Fitting an antibody to a charged surface of a DUF7344 protein

A surface crowded with charged side chains is well solvated, and a binder must replace the hydrogen bonds to water that it displaces. That was the problem posed by this site on a DUF7344 domain-containing protein from Natrialbaceae, where an acidic loop lay beside helices bearing arginines, carboxylates and scattered hydrophobic groups.

Target sequence: MTDQTLDRVFSTLGDSRRRLVCRHLARADEHVVSVGELSAFVADARTERSSAPSDDRRSRIATRLYHVHLPALDDADIVDYDAKNESVAIDSAFPIAVDLLRSVDDRPERPDGAPTID

Starting antibody Fv: VH: EVQLLESGGGLVQPGGSLRLSCAASGFTFSNYAMSWVRQAPGKGLEWVSSISGGGSYIYYADSVKGRFTISRDNSKNTLYLQMNSLRAEDTAVYYCARHEREDGTTVGALAVWGQGTTVTVSS VL: QAVLTQPASLSASPGASASLTCTLRSGLNVGELYIYWYQQKPGSPPQYLLRYLSDSNKQQGSGVPSRFSGSKDASANAGILLISGLQSEDEADYYCMILDLLGAVFGGGTKLTVL

Predicted structure:
Amino acid sequence: MTDQTLDRVFSTLGDSRRRLVCRHLARADEHVVSVGELSAFVADARTERSSAPSDDRRSRIATRLYHVHLPALDDADIVDYDAKNESVAIDSAFPIAVDLLRSVDDRPERPDGAPTID
Amino acid sequence: EVQLLESGGGLVQPGGSLRLSCAASGFTFSNYAMSWVRQAPGKGLEWVSSISGGGSYIYYADSVKGRFTISRDNSKNTLYLQMNSLRAEDTAVYYCARHEREDGTTVGALAVWGQGTTVTVSS
Amino acid sequence: QAVLTQPASLSASPGASASLTCTLRSGLNVGELYIYWYQQKPGSPPQYLLRYLSDSNKQQGSGVPSRFSGSKDASANAGILLISGLQSEDEADYYCMILDLLGAVFGGGTKLTVL
């Protein structure tokens, strides 16, 4: 693994939606999910209201997932995004992405409750 | 109809080995991710290991990595746990559990459990 | 340090409600995770109750009464299992679970006593 690969993965995981995609894909059997299921999860995971998100909000999240986030993850070799078949699978850099997310998850609690960087 | 039946538990000395089996029936075994979950006497549930439906993806709790090996034989509808270098803290009831399939192939809740098989590691 | 923290015990009266909490470690965000809940009675394997991501994305386990429901307290970074109309049969151990990046993690469990 090169320093360039690590830099790309770090940069790509700077976005919370791309991190959610990785987390959901890690839980998928055989690590393949449909874009539709992924879109629903990303839309639902960020709501703090007791009511369902509006159709307009879900549509906007889905549009950005299709056009921005999945291409970015694909460009970084974290996922293999198949737009024709509307599926997402893990790719060669996915293990690096998982390792970085685990490092964040394992950080000690800070006094204000936020995770520790470094 | 859907059933999981564990076997292979017993009494073993520290450093010993055991192989647990879980016989599945009443469903298409290869469609489901499976887990082993253990429970020490008087304690809570502890996840041990998981394996994908096709067997290609395997995960272990840190406490068992390098000592335990999960496997499955989809032609025999059987899940296995090979336990080597056993320690006293491995003493527990070991449950075989099936993950539900949520939309598509997403791994979900452990909704089907066996009755468990008891492993005692004692000198 | 525990990934999921549950109080060791809770007591409530028949007919009342019990609110069981499952607090995630600060490195995790409860809003991003399905919280799964399980009931276990003495001598028996656990039984799946429900999962909760949001009000628009939740699932009741097969045969589980609607008096069992899930929610979250985002300010506490916690999942919540609500049991309303408590019955004596609800006396059991309750575990929360998440599916994290590499596997599953259970909370330590809460013993619910119905008095």
């Amino acid at each position: 693994m090169t320093d360039q690969t690590l830099d790309r993965v770090f940069s790509t995981l700077g976005d919370s939606r791309r991190r959610l995609v990785c987390r959901h894909l890690a839980r998928a059997d055989e690590h393949v999910v449909s874009v539709g299921e992924l879109s629903a999860f990303v839309a639902d995971a960020r709501t703090e209201r007791s009511s369902a998100p509006s159709d307009d909000r879900r549509s906007r999240i889905a549009t950005r997932l299709y056009h921005v986030h999945l291409p970015a993850l694909d460009d970084a070799d974290i996922v293999d995004y198949d737009a024709k078949n509307e599926s997402v699978a893990i790719d060669s850099a996915f293990p690096i992405a998982v390792d970085l997310l685990r490092s964040v998850d394992d950080r000690p609690e800070r006094p204000d409750g936020a995770p520790t960087i470094d | 109809e859907v059933q999981l039946l564990e076997s292979g538990g017993g009494l073993v000395q520290p450093g010993g080995s055991l192989r647990l089996s879980c016989a599945a029936s009443g469903f298409t075994f290869s469609n489901y991710a499976m887990s082993w979950v253990r429970q020490a006497p008087g304690k809570g549930l502890e996840w041990v290991s998981s394996i994908s439906g096709g067997g290609s993806y395997i995960y272990y709790a840190d406490s068992v990595k390098g000592r335990f090996t999960i496997s499955r034989d989809n032609s025999k509808n059987t899940l296995y746990l090979q336990m080597n270098s056993l320690r006293a803290e491995d003493t527990a009831v070991y449950y075989c559990a099936r993950h539900e399939r949520e939309d598509g192939t997403t791994v979900g809740a452990l909704a089907v459990w066996g009755q468990g098989t008891t492993v005692t590691v004692s000198s | 340090q525990a990934v999921l923290t549950q109080p060791a015990s809770l007591s409530a009266s028949p007919g009342a409600s019990a609110s069981l909490t499952c607090t995630l470690r600060s490195g995790l965000n409860v809003g991003e995770l399905y919280i799964y809940w399980y009931q276990q009675k003495p001598g028996s394997p656990p039984q799946y109750l429900l999962r909760y991501l949001s009000d628009s994305n939740k699932q009741q386990g097969s045969g589980v009464p609607s008096r069992f429901s899930g929610s979250k307290d985002a300010s506490a970074n916690a999942g919540i299992l609500l049991i309303s109309g408590l019955q004596s049969e609800d006396e059991a151990d309750y575990y929360c679970m998440i599916l994290d990046l590499l596997g599953a993690v259970f909370g330590g469990g809460t013993k619910l006593t119905v008095l």

Antibody residues are marked HC (heavy chain) or LC (light chain) and numbered sequentially along each chain, not by an antibody scheme. All structures and effects on binding were computed, and none was measured.

In the starting model, HC CDR-H2 met the target loop at D29, E30 and H31, while CDR-H3 reached target R27, D29 and E37. The LC loops lay mainly against the helices, around target R23, F41, D44 and R102. Each trial mutated the best design so far, called the template, and was compared with it.

1. HC S52Y greatly reduced predicted binding. The serine in CDR-H2 had hydrogen-bonded to target E30, and the mutant could not be placed reliably on the target. A tyrosine ring may have been too bulky so close to the acidic loop. The starting design remained the template.

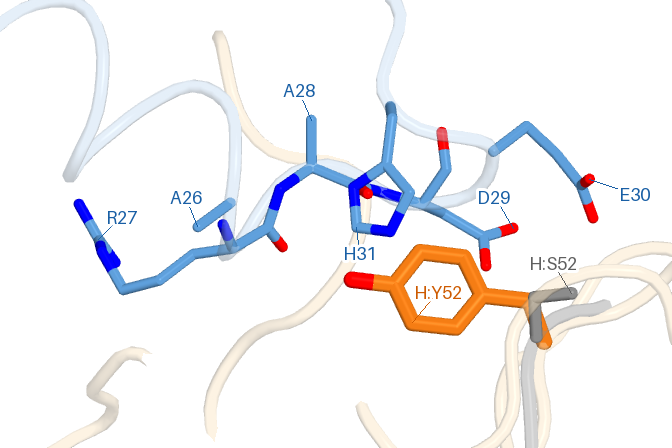
HC S52Y overlaid on the template's pose near target D29, E30 and H31, with the old side chain gray, the new one orange and target residues blue. These views use one predicted model apiece and draw its polar contacts as dashes; some don't hold up in repeat predictions, and the text doesn't count them.

2. HC T105D with LC E32T came out far behind in the prediction. HC T105 in CDR-H3 had shared a backbone hydrogen bond with target D29, and LC E32 in CDR-L1 had rested against target L20. No dependable binding mode emerged. A new carboxylate beside the acidic loop could have been repelled, but either mutation might have been responsible.

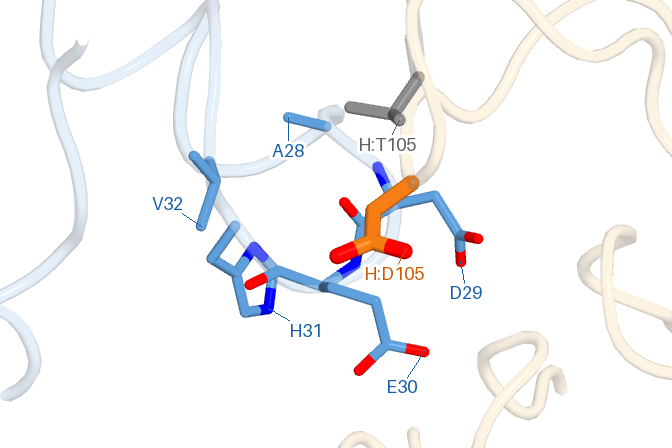
HC T105D overlaid on the template's pose near target D29, E30 and V32.

3. LC L101K was predicted to be severely damaging. This CDR-L3 leucine had nestled against target R23, L101 and R102, whereas the lysine variant had no well-defined placement. Arginine offers a hydrocarbon stem for packing but ends in a positive charge, so it plausibly made a better neighbour for leucine than for lysine.

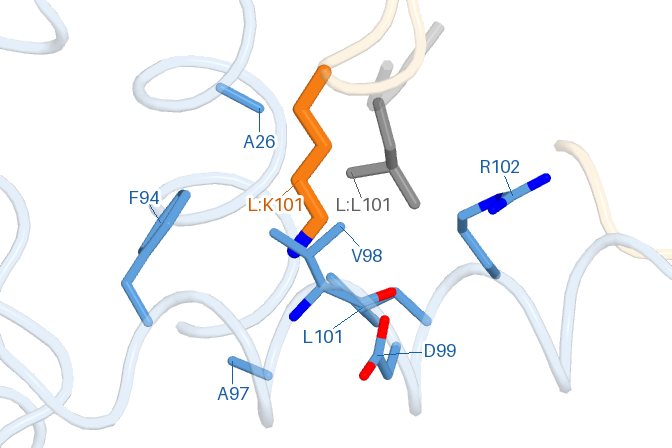
LC L101K overlaid on the template's pose near target V98, L101 and R102.

4. HC Y57I was predicted to weaken binding sharply. The CDR-H2 tyrosine had lain against target E30 and H31, and the mutant complex was too uncertain to interpret. A branched aliphatic side chain probably could not reproduce the reach and flat face of the phenol ring.

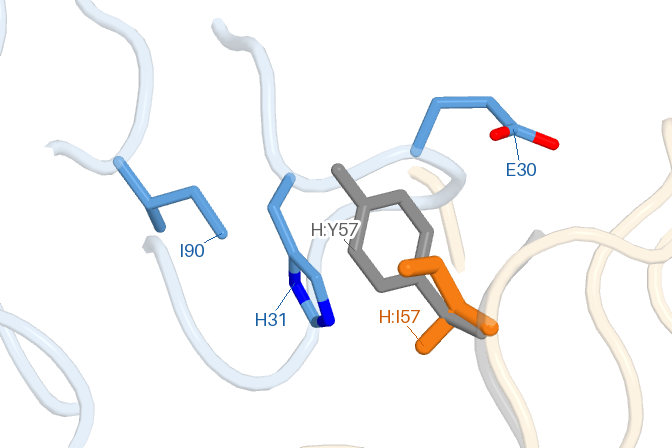
HC Y57I overlaid on the template's pose near target E30, H31 and I90.

5. With HC Y57H and HC V107E, predicted binding was greatly reduced. Besides shrinking the ring beside target E30 and H31, this pair replaced a CDR-H3 valine that had touched target R27 and D29 and bonded to the R27 backbone. The new contacts could not be established. Glutamate may have been repelled by target D29, although its effect was not isolated.

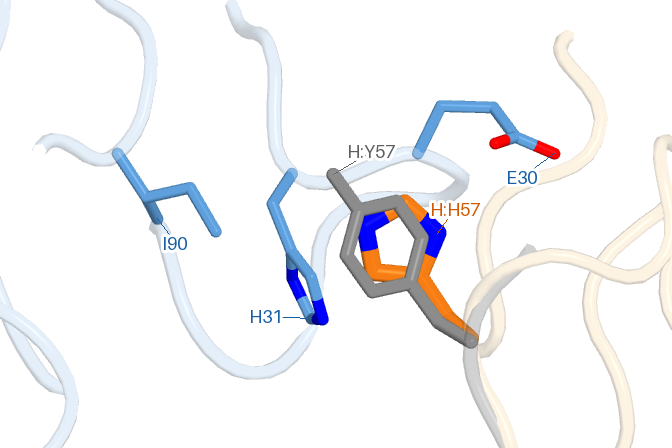
HC Y57H overlaid on the template's pose near target E30, H31 and I90.

6. LC L101P fell far behind the template in the prediction. No trustworthy arrangement replaced the leucine's packing with target R23, L101 and R102. Proline adds no charge, but it is short and constrains the backbone. Together with trial 3, this suggested a need for leucine's nonpolar reach.

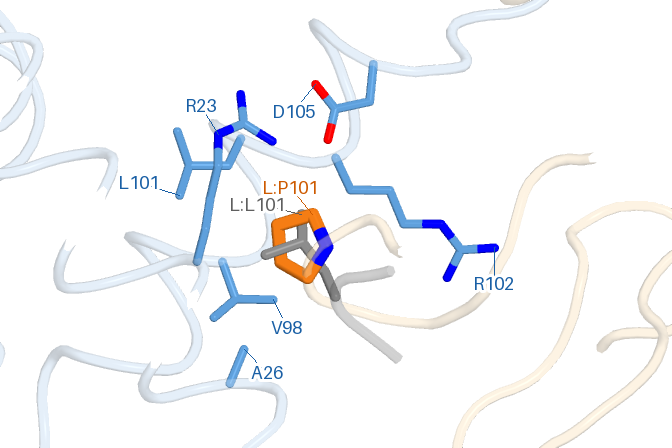
LC L101P with target R23, A26, L101 and R102.

7. Combining HC V107F with LC L53F was predicted to be highly damaging. The valine had sat against target R27 and D29, and the CDR-L2 leucine against target F41, D44 and A45. The variant's position remained unresolved. Both mutations kept hydrophobic character while adding bulk, so crowding at either site was a possible cause.

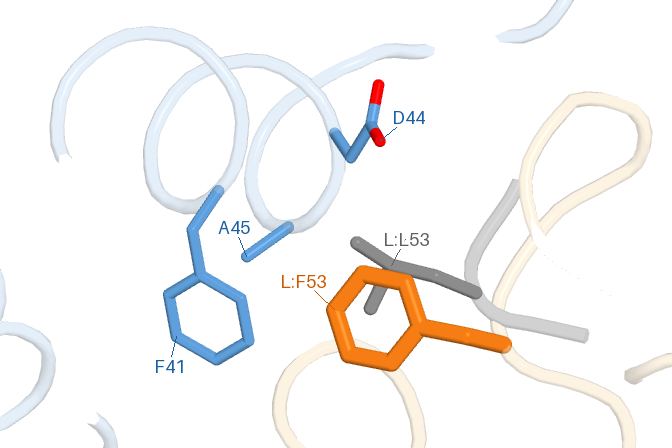
LC L53F with target F41, D44 and A45.

8. HC T106S improved predicted binding. The CDR-H3 threonine had hydrogen-bonded to target E37. Serine kept that bond, added another to target H24, and also engaged E37 through its backbone. Removing the methyl group probably let the hydroxyl and main chain settle closer to these polar partners. This variant became the template.

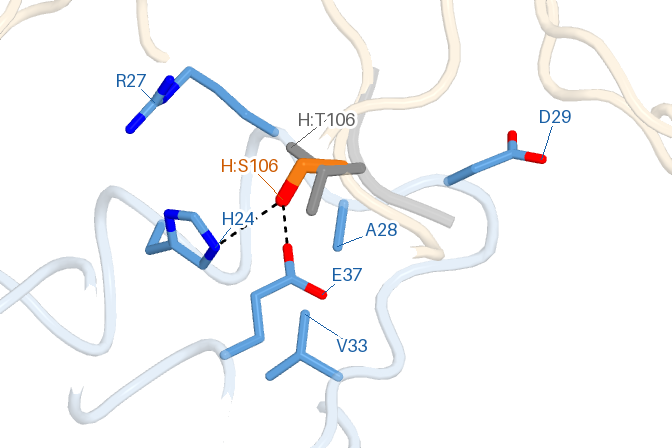
HC T106S with target H24, R27, D29 and E37.

9. HC V107F, now on its own, strongly reduced predicted binding. Valine had still contacted target R27 and D29, but with phenylalanine no credible complex was obtained. The ring was presumably too large for this position. That could account for trial 7, leaving the effect of LC L53F unknown.

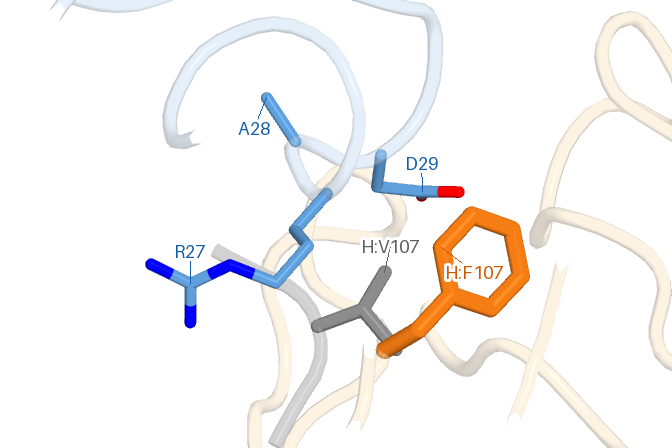
HC V107F overlaid on the template's pose near target R27, A28 and D29.

10. HC Y59L plus LC L53V was predicted to weaken binding greatly. The CDR-H2 tyrosine had hydrogen-bonded to target H31, and LC L53 had covered target F41, D44 and A45. The mutant's contacts were uncertain. Leucine lacks tyrosine's hydroxyl and valine is shorter than leucine, so either contact could have suffered.

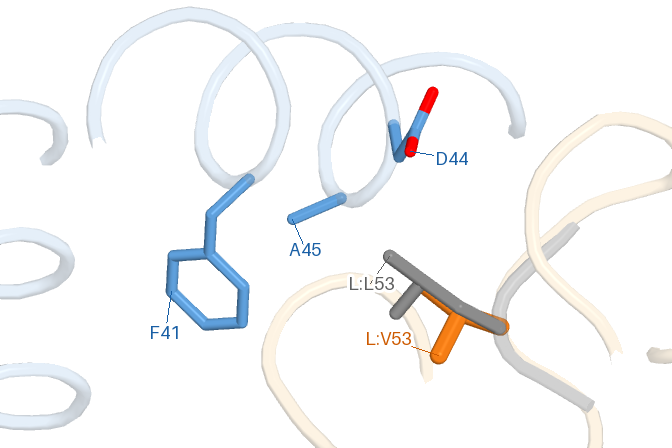
LC L53V with target F41, D44 and A45.

11. HC T105L and LC S56Y together came out far behind in the prediction. HC T105 had hydrogen-bonded to the backbone at target D29 and V32, whereas leucine leaned on target H24, R27 and A28. In CDR-L2, the serine's bond to target D44 gave way to tyrosine packing against target A52 and P53. The bonds from HC G54 to target E30 and LC N57 to target D44 also disappeared, as did HC V107's contact with target D29. The new packing apparently did not repay these losses.

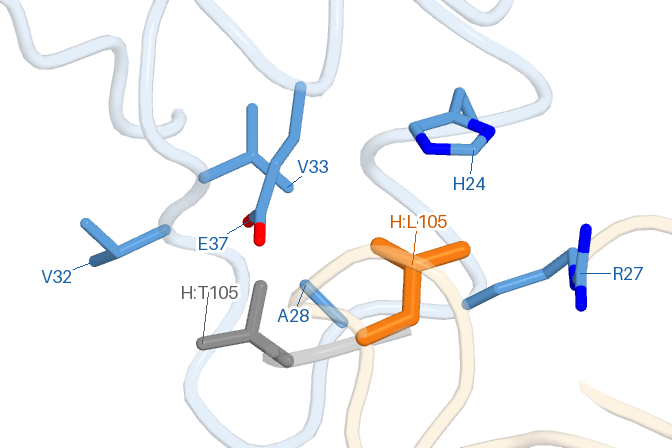
HC T105L with target H24, R27, A28 and V32.

12. For HC G54A with HC V107A, predicted binding was much reduced. The CDR-H2 glycine had made a backbone hydrogen bond to target E30, which alanine only grazed. HC A107 scarcely reached target R27, losing valine's packing and backbone bond, and LC S26 lost contact with target E109. The first mutation may have distorted a turn and the second left a gap, but their effects could not be separated.

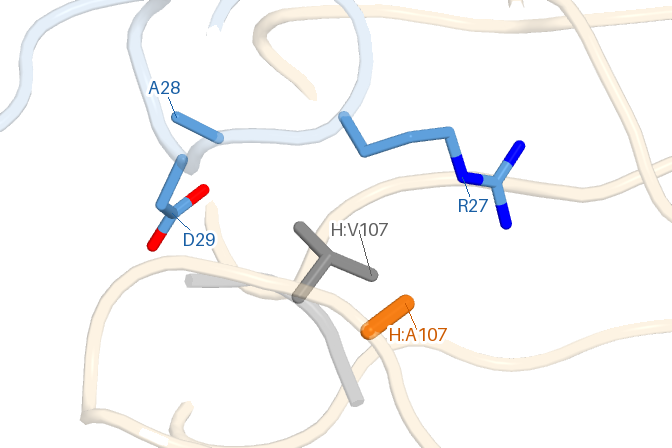
HC V107A with target R27, A28 and D29.

13. LC L33Y with LC D100E was predicted to be advantageous. The CDR-L1 leucine had made no consistent contact, while tyrosine hydrogen-bonded to target R23 and lay against target R27. In CDR-L3, an aspartate that had just brushed target R27 became a glutamate near target D105, a potentially repulsive pairing. Elsewhere, LC E32 and LC S56 gained hydrogen bonds to target R27 and R58, respectively, and HC Y59 gained packing with target H31, while LC Y34 left target R27. The tyrosine seemed the likelier contributor, but neither mutation was tried alone. Both entered the template.

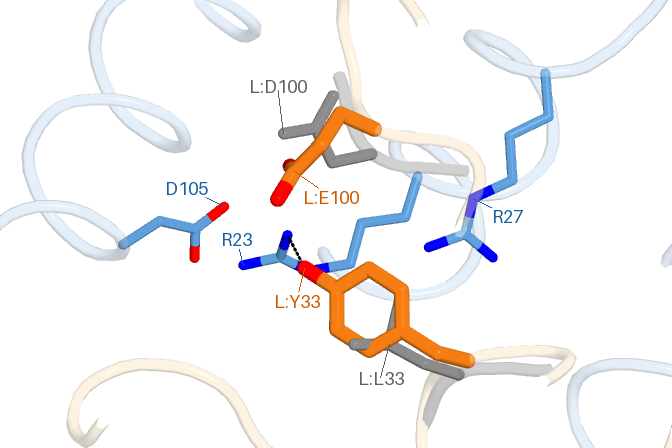
LC L33Y and LC D100E with target R23, R27 and D105.

14. HC A33Q was predicted to strengthen binding greatly. The CDR-H1 alanine had hardly reached target D29, and the longer glutamine packed against it. HC S106 gained backbone hydrogen bonds with target D29 and E37, and HC V107 met target H24. In exchange, HC S52 and HC G53 lost their bonds to target E30 and D29, respectively, and HC D103 left target E37. A neutral polar side chain may have filled space by the acidic loop and helped reseat CDR-H3. The mutation was carried forward.

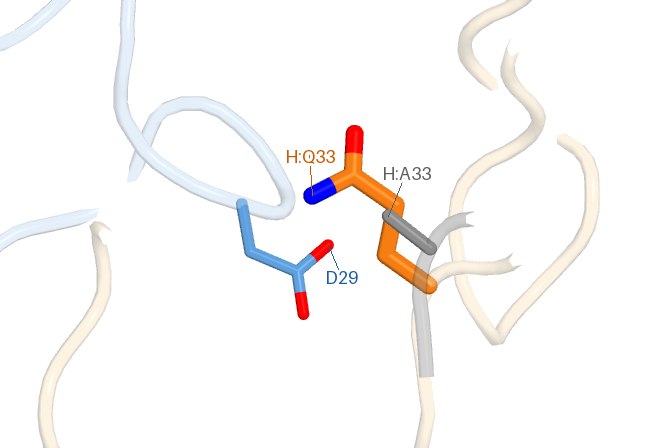
HC A33Q with target D29.

15. HC Y57F with LC L99W sharply reduced predicted binding. The tyrosine had contacted target E30, H31 and I90, but phenylalanine retained only H31. In CDR-L3, tryptophan spread across target R27, A28 and D29 but lacked leucine's backbone hydrogen bond to R27. Also lost were HC Y59's packing with target H31, LC E32's salt bridge to target R23 and LC L101's backbone bond to target R102. The missing hydroxyl, the bulky indole or both may have shifted the interface, and neither mutation was kept.

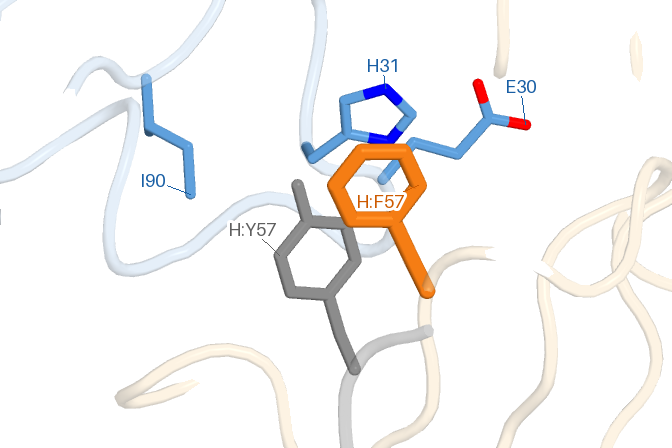
HC Y57F with target E30, H31 and I90.

The best design came from trial 14. It carried HC A33Q, HC T106S, LC L33Y and LC D100E, had a confidently modelled interface, and came out far ahead of the start in the prediction.

Final sequence: VH: EVQLLESGGGLVQPGGSLRLSCAASGFTFSNYQMSWVRQAPGKGLEWVSSISGGGSYIYYADSVKGRFTISRDNSKNTLYLQMNSLRAEDTAVYYCARHEREDGTSVGALAVWGQGTTVTVSS VL: QAVLTQPASLSASPGASASLTCTLRSGLNVGEYYIYWYQQKPGSPPQYLLRYLSDSNKQQGSGVPSRFSGSKDASANAGILLISGLQSEDEADYYCMILELLGAVFGGGTKLTVL

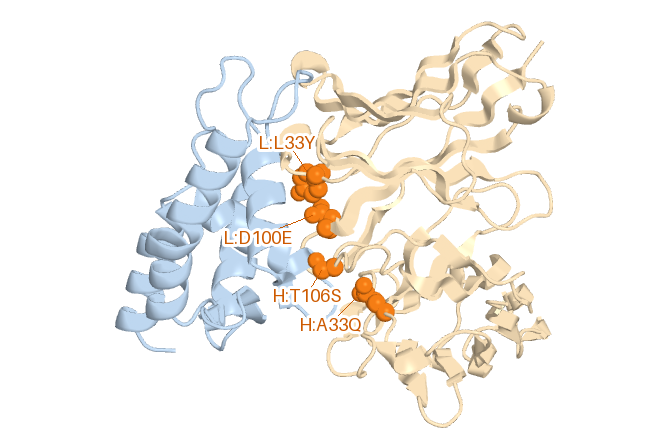
The final complex, with the target pale blue, the binder pale orange and side chains that differ from the start shown as orange spheres.

Around the target's acidic loop and E37, the predictions favored neutral polar side chains of suitable length: glutamine at HC 33 to reach target D29, and serine at HC 106 to bond with target E37. They also favored keeping a small residue at HC 52, tyrosine at HC 57 against target E30 and H31, and a compact valine at HC 107 beside target H24 and R27. HC G54 and HC Y59 supplied further hydrogen bonds, although they were changed only in paired mutations.

Along the helices, the predictions favored leucine at LC 101 against target R23, L101 and R102. Paired mutations gave more tentative support to LC Y33 and LC L99 on target R27, LC E32 by target R23, LC L53 on target F41, and LC S56 bonding to target D44 and R58. The changes to avoid were large rings at HC 52 or HC 107, isoleucine at HC 57, lysine or proline at LC 101 and, less certainly, new carboxylates beside the acidic loop or extra packing gained at the expense of hydrogen bonds.